Client: The target is a putative zinc-finger domain-containing protein from Acidobacteriota.

Target sequence: MNCKNVIREISDYIDGDLDLSVRQELERHLEHCTECKIVVDQTRMTVQLFCDSRPIELPGDVKSRLHDALRRNFGVKGH

Starting antibody Fv, numbered sequentially along each chain: VH: QVQLQQSGPELVKPGASVKISCKASGYTFTSSSISWVKQRPGEGPEWIGRINPYSGRISSTGKFKDKATLTADKSSNTAYIHLSSLTSEDSAVYFCARRETGSDKIYWGQGTTLTVSS VL: DIQMTQSPASLSASVGEAVTITCRLSENIDDRLAWYQQKQGKSPQLLVYRASYLAEGVPSRFSGSGSGTQFSLKINSLQPEDFGTYYCQHTYDSIRTFGGGTKLEIK

The predicted pose of the binder on its target:
């Protein structure tokens, strides 16, 4: 498993719905790749912030691009 | 022992709403997502969506985005599906399910029968 | 949307025979394909995940294969308890769509 594959699997991993063999491969990769570990941890935090609290005020185009990216990758519920 | 206990059968009129519950026990409720599946009589299962009970994040098909609302209550270890603007097409058995962390096992609720009848 | 075509829709076979069920996808889903068995009145039960991994407790007469856009489930030496309906499900892109099903009747 390489770093590109981690990004593809990250939403299922965070949501606890990843096939056992894929989860095991991903977790082995995270033991040895600090960059991917940071990405996973930061993604958990970002999703938590959007789901638990009101969004911070951002310039309009930044907010729109961020919402589109989150919607594409994680299915973020409406605010 | 892991268990998903669903609420009892519902008989409702067209246009009404209903909320079906799925109470989890025997594991850490926030450790995995709860999925919902619809199955009409004589038809195959149809995946509605899932909710991560820790974050509240939902993934669902576009078919159900205006029909079904998924929620989770961490304090009661219960997931819910709210179905609105009911029609006869919504008559089905609804299942909740979860994937066990660290295995390939899937636990299913017993199913909840919804009948929409005038 | 990823389209799924499961075939055949129904199948009859005798105890001891081998059968093969197929699932075709409109897009490459790598190996992200599961197979379920469903008995009347019961919830679906996982047989195979990630195309070829047998779930715990599933008899070795079941095997899954394929990748990309075409997948198969094979049952060797069919047993009476194997009759029921079989469904593929893709597990790609956080969506979990089921195929249309294959009803297996034992003769």
């Amino acid at each position: 498993m390489n770093c590109k594959n981690v990004i593809r699997e990250i939403s299922d991993y965070i949501d606890g719905d990843l096939d056992l063999s894929v989860r095991q491969e991903l977790e082995r990769h995270l033991e040895h790749c600090t960059e991917c570990k940071i990405v996973v941890d930061q993604t958990r935090m970002t999703v938590q912030l959007f789901c638990d609290s009101r969004p911070i005020e951002l310039p309009g185009d930044v907010k729109s691009r961020l919402h589109d990216a989150l919607r594409r990758n994680f299915g973020v519920k409406g605010h | 022992q892991v268990q998903l206990q669903q609420s009892g059968p519902e008989l409702v009129k067209p246009g009404a709403s209903v909320k079906i519950s799925c109470k989890a026990s025997g594991y850490t409720f926030t450790s995995s997502s709860i999925s919902w599946v619809k199955q009409r009589p004589g038809e195959g299962p149809e995946w509605i969506g899932r909710i991560n009970p820790y974050s509240g994040r939902i993934s669902s098909t576009g078919k159900f985005k205006d029909k079904a609302t998924l929620t989770a209550d961490k304090s009661s270890n219960t997931a819910y599906i709210h179905l609105s603007s009911l029609t006869s097409e919504d008559s089905a058995v609804y299942f909740c399910a979860r994937r066990e962390t660290g295995s390939d096992k899937i636990y299913w609720g017993q199913g909840t029968t919804l009948t929409v009848s005038s | 949307d990823i389209q799924m075509t499961q075939s055949p829709a129904s199948l009859s076979a005798s105890v001891g025979e081998a059968v093969t069920i197929t699932c075709r996808l409109s897009e490459n889903i790598d190996d992200r394909l599961a197979w379920y068995q469903q008995k009347q009145g019961k919830s679906p039960q996982l047989l195979v995940y990630r195309a070829s991994y047998l779930a715990e407790g599933v008899p070795s007469r079941f095997s899954g294969s394929g990748s990309g856009t075409q997948f198969s489930l094979k049952i060797n030496s069919l047993q009476p308890e194997d009759f029921g309906t079989y469904y593929c499900q893709h597990t790609y892109d956080s969506i979990r769509t089921f195929g249309g099903g294959t009803k297996l009747e034992i003769k």

Consultant: Every structure and change in binding described here is predicted, not measured.

Client: The first step is H:G56->A + L:R50->P, with H: and L: marking heavy and light chains and target residues unprefixed. H:G56 grazes C51, while L:R50 hydrogen-bonds to S21, rests against V22 and salt-bridges E25. Does this do anything to binding?

Consultant: Yes, it greatly weakens predicted binding, and no reliable pose emerges. Proline cannot replace arginine's polar contacts and may distort CDR-L2, though the alanine could also contribute.

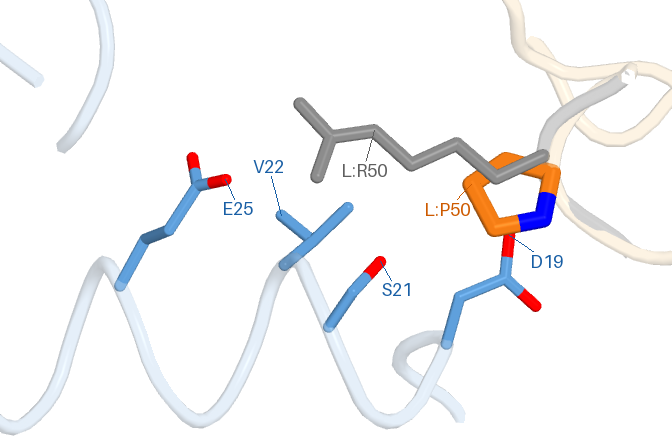
L:R50->P laid onto the earlier pose near S21, V22 and E25, with the old side chain gray, the new one orange and target residues blue. Here and below, any dashes link polar atoms that lie close in one sampled model; the description keeps to bonds found in a majority of the models.

Client: In H:E100->N + L:S94->R, the glutamate has no lasting contact and the serine hydrogen-bonds to D12. Any binding penalty?

Consultant: None predicted, and no bonus either, so the start remains the incumbent. H:N100 makes no lasting contact, and L:R94 lies against S11 instead of bonding to D12, suggesting that bond is dispensable.

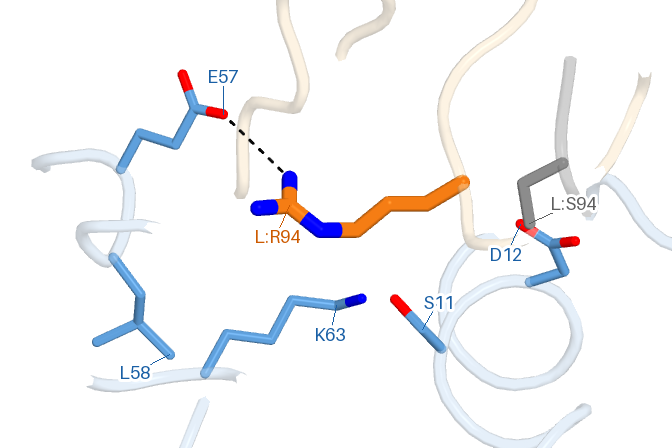
L:S94->R near S11 and D12.

Client: H:S33 hydrogen-bonds to the backbone of D15 through both its backbone and side chain, and L:T91 skims D12 and D19. Is H:S33->D + L:T91->R enhancing, neutral or detrimental?

Consultant: Severely detrimental in the model, with no dependable pose. Aspartate may be repelled by the acidic D15 region, or arginine may be too bulky at L:91.

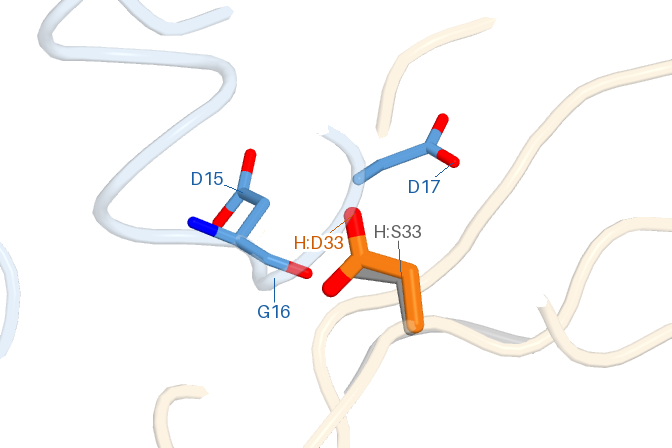
H:S33->D overlaid on the earlier pose beside D15, G16 and D17.

Client: H:S33->A + H:R57->H changes that serine again, plus an arginine that salt-bridges D15, touches V47 and bonds to the F74 backbone. Does it sacrifice binding strength?

Consultant: No, predicted strength improves, making this the incumbent. H:A33 keeps the backbone bond to D15. H:H57 hydrogen-bonds to D15 and nestles against V47, C51 and L58. A compact polar ring may suit this partly hydrophobic patch, though neither substitution is isolated.

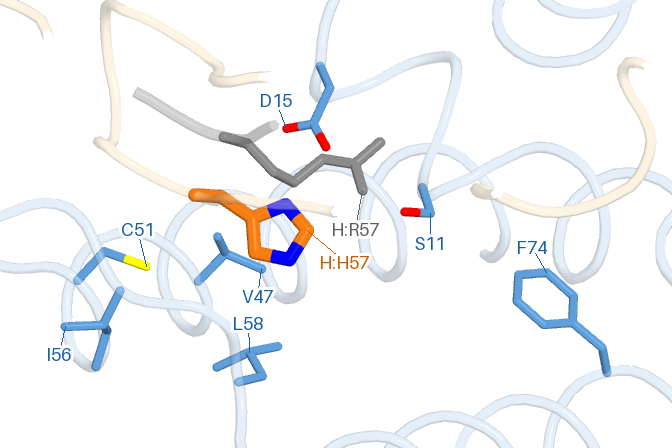
H:R57->H among D15, V47, C51, L58 and F74.

Client: H:S55 brushes D15, V47, Q48 and C51, and L:S94 now only skims S11, D12 and K63. In short, what should H:S55->R + L:S94->N do?

Consultant: It is expected to diminish binding, so the incumbent stays. H:R55 meets Q48 and salt-bridges D52, while L:N94 remains peripheral. These contacts don't explain the decline.

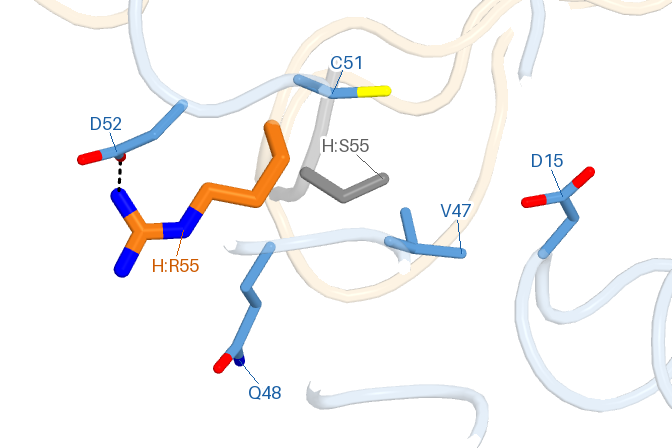
H:S55->R near Q48 and D52.

Client: What affinity change is expected for H:D104->E + L:S94->A? The aspartate just reaches L20, and the serine's contacts are still faint.

Consultant: A predicted increase, and both substitutions enter the incumbent. H:E104 lies against D19 and L20 and hydrogen-bonds to the backbone of L20 and S21. Its extra reach plausibly outweighs the like charge of D19, although L:A94, still marginal, may share the credit.

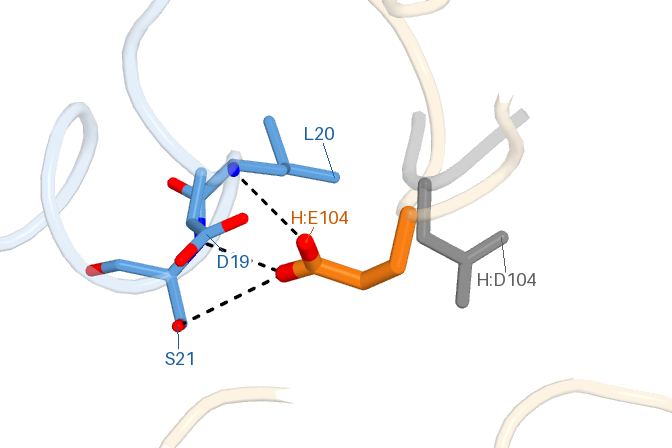
H:D104->E beside D19, L20 and S21.

Client: H:R99 lies along D17, L18 and D19, salt-bridging the aspartates, and L:D30 pairs with R8. Does H:R99->Y + L:D30->H affect binding at all?

Consultant: Yes, modelled binding is far weaker, with no trustworthy pose. Both substitutions remove complementary charges, so either could be responsible.

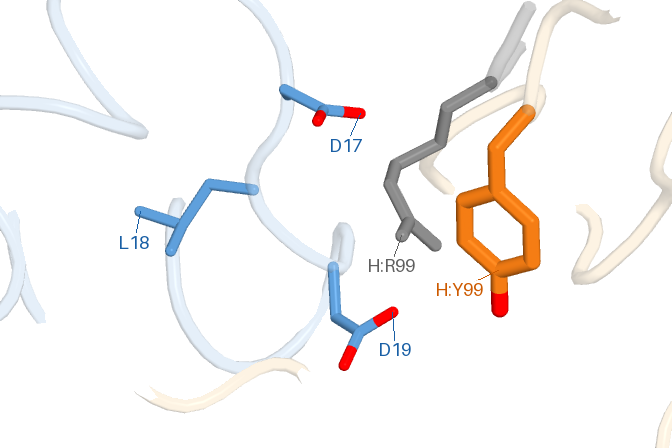
H:R99->Y superimposed on the earlier pose by D17, L18 and D19.

Client: H:S103 grazes L20, and the framework residue L:Y49 currently has no stable contact. Any penalty from H:S103->Q + L:Y49->T?

Consultant: Neither penalty nor bonus is predicted, and the incumbent stands. H:Q103 still only grazes L20. L:T49 hydrogen-bonds to D19, but H:E104 and L:R50 stop resting on that residue, perhaps cancelling the gain.

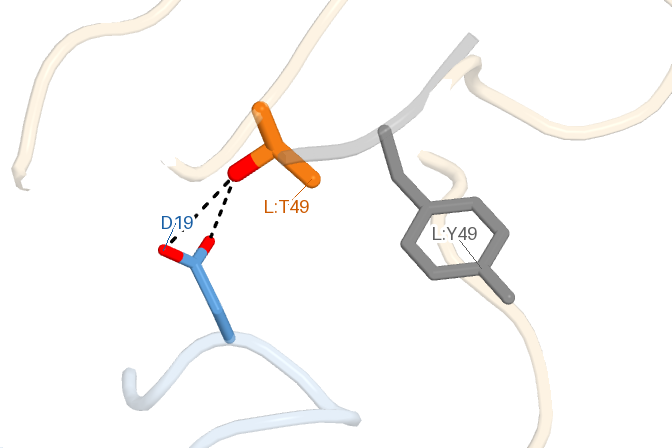
L:Y49->T beside D19.

Client: L:R50 now touches D19 and V22 and bonds to S21, while L:T91 skims D12 and D19. How would you classify L:R50->Q + L:T91->Y?

Consultant: Strongly detrimental to predicted affinity, and the pose is unresolved. Glutamine removes a positive charge from acidic surroundings, and tyrosine may crowd L:91. Both positions have changed only in pairs, so the blame is uncertain.

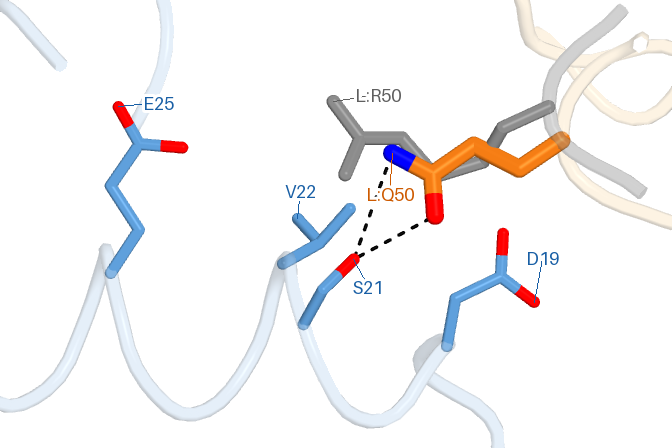
L:R50->Q near D19, S21, V22 and E25.

Client: H:Y54 now only brushes Q48, and L:Y49 still lacks a stable contact. Does H:Y54->K + L:Y49->T cost binding strength?

Consultant: No, computed strength improves, and this becomes the incumbent. H:K54 and L:T49 only brush Q48 and D19 respectively, while H:R99 gains a bond to the D17 backbone. Lysine may complement the target's overall negative charge, but the contacts don't settle the cause.

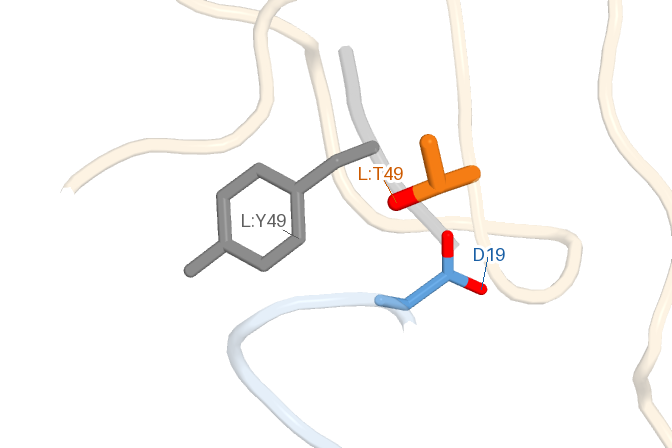
L:Y49->T next to D19.

Client: L:T49 grazes D19, and L:R96 salt-bridges D12 and D17 and bonds to the D17 backbone. Briefly, what is expected of L:T49->Y + L:R96->N?

Consultant: Sharply diminished binding is expected, with no credible pose. Earlier incumbents tolerate tyrosine at L:49, so the likelier cause is asparagine, which lacks arginine's reach and charge.

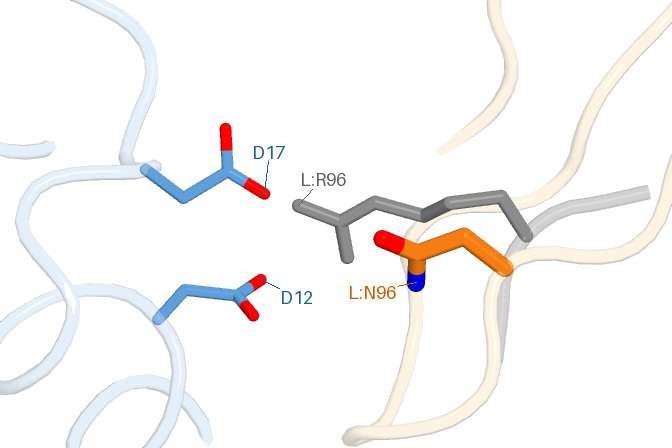
L:R96->N placed near D12 and D17.

Client: H:H57 bonds to D15 and touches V47, while H:E104 bonds to the L20 and S21 backbone. What affinity change comes with H:H57->I + H:E104->Y?

Consultant: A large predicted decrease, and the binder shifts position. H:I57 keeps V47 and H:Y104 lies against L20 and S21, but their predecessors' hydrogen bonds vanish, as does the salt bridge from H:R99 to D19. Nonpolar contact alone seems a poor replacement.

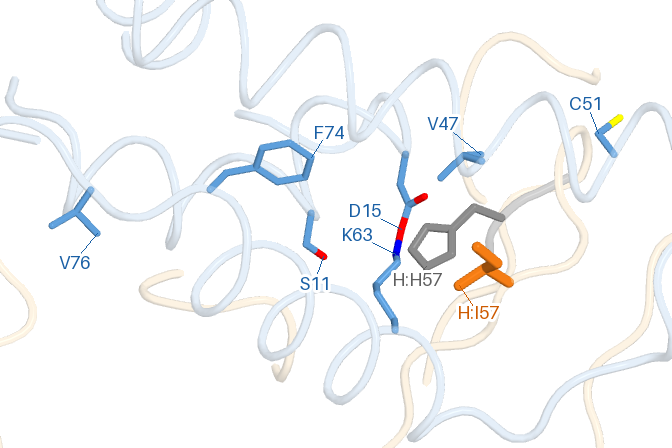
H:H57->I near D15 and V47.

Client: H:S55 lightly contacts D15, V47, Q48 and C51, and L:R96 holds D12 and D17. Does H:S55->G + L:R96->T do anything to binding?

Consultant: Yes, it drastically weakens predicted binding, leaving no convincing pose. Glycine may loosen CDR-H2, but this second loss involving L:R96 points toward its salt bridges.

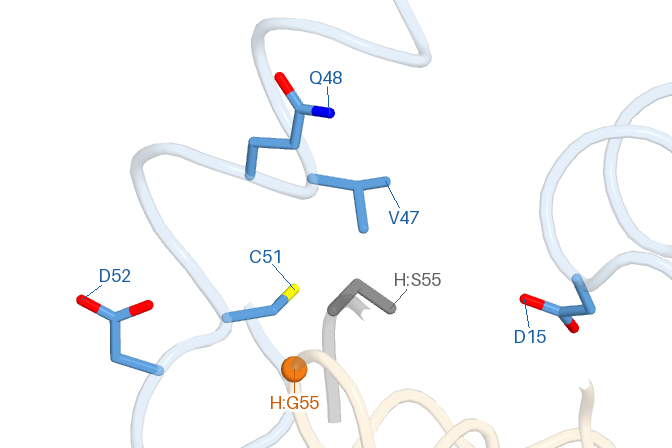
H:S55->G set on the earlier pose near D15, V47, Q48 and C51.

Client: H:S32 skims D15 and G16, and H:S59 skims D15. Any penalty from H:S32->Y + H:S59->P?

Consultant: Yes, a heavy predicted penalty. Both new residues stay marginal, yet hydrogen bonds are lost from H:A33 to G16 and from L:R50 to S21. Bulk or proline's rigidity may disturb the surrounding fit.

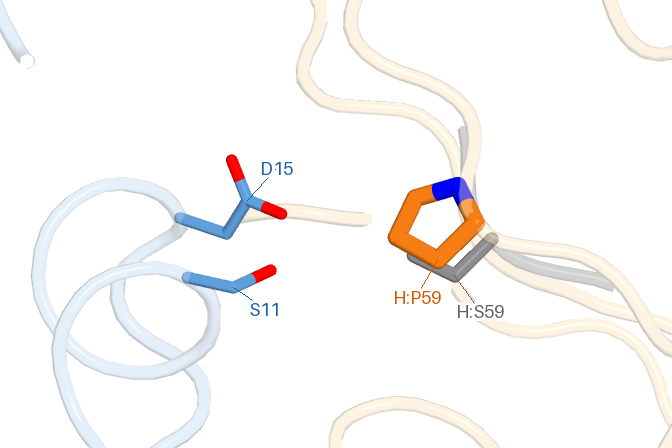
H:S59->P near S11 and D15.

Client: H:R99 salt-bridges D17 and D19, bonds to the D17 backbone and touches L18, while L:T49 grazes D19. Is H:R99->A + L:T49->I enhancing, neutral or detrimental?

Consultant: Highly detrimental by prediction, with a displaced pose. H:A99 hardly reaches D17, L:I49 has no lasting contact, and H:A33 loses its backbone bond to D15. Together with the tyrosine variant, this suggests H:99 needs a long, positive side chain.

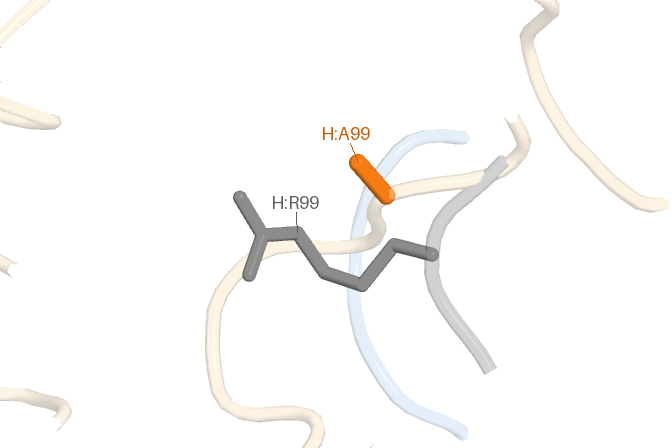
H:R99->A with the old binder laid onto the new pose, and no target residue near enough to draw.

Client: H:R50 bonds to S11 and salt-bridges D12, D15 and D17, while L:R32 pairs with E9 and touches V22. Does H:R50->Y + L:R32->N sacrifice binding strength?

Consultant: Yes, much of the predicted strength goes, and no reliable pose remains. Losing positive charges opposite acidic residues is the probable reason, though the substitutions cannot be separated.

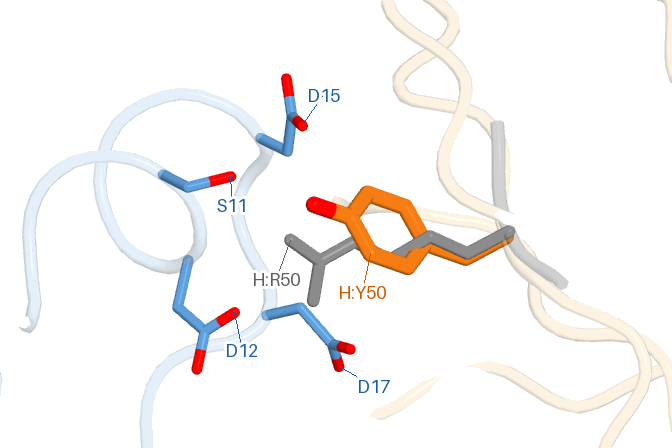
H:R50->Y overlaid on the earlier pose among S11, D12, D15 and D17.

Client: Which design is best overall?

Consultant: The incumbent from step ten, carrying H:S33->A + H:Y54->K + H:R57->H + H:D104->E + L:Y49->T + L:S94->A. It is predicted to bind far better than the start, with a confidently modelled interface.

Its sequence: VH: QVQLQQSGPELVKPGASVKISCKASGYTFTSSAISWVKQRPGEGPEWIGRINPKSGHISSTGKFKDKATLTADKSSNTAYIHLSSLTSEDSAVYFCARRETGSEKIYWGQGTTLTVSS VL: DIQMTQSPASLSASVGEAVTITCRLSENIDDRLAWYQQKQGKSPQLLVTRASYLAEGVPSRFSGSGSGTQFSLKINSLQPEDFGTYYCQHTYDAIRTFGGGTKLEIK

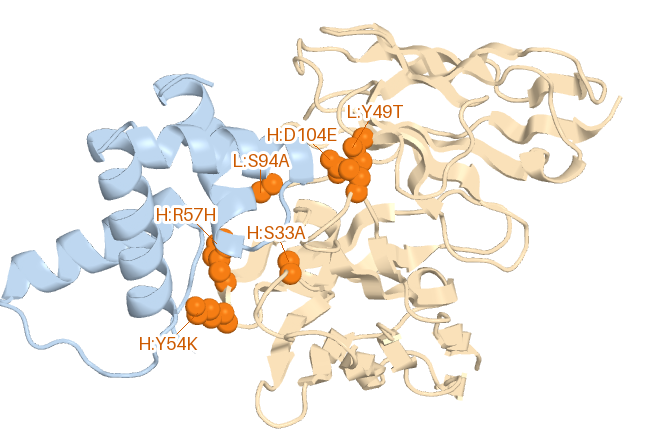
The final complex, with the target pale blue, the binder pale orange and side chains that differ from the start as orange spheres.

Client: What does this target want from a binder?

Consultant: The predictions favor arginines at H:50, H:99 and L:96, facing the acidic stretch of D12, D15, D17 and D19. Around them, L:R32 pairs with E9, L:R50 with E25 and L:D30 with R8.

They also favor well-placed hydrogen bonds: a small residue at H:33 whose backbone meets D15 and G16, asparagine at H:52 and histidine at H:57 bonding to D15, and glutamate at H:104 reaching the L20 and S21 backbone. L:49 and L:94 appear more tolerant.

Since every substitution comes paired, the warnings are inferences. Avoid removing those arginines, adding negative charge at H:33, enlarging L:91, putting proline at L:50 or H:59, or trading the hydrogen bonds at H:57 and H:104 for nonpolar contact.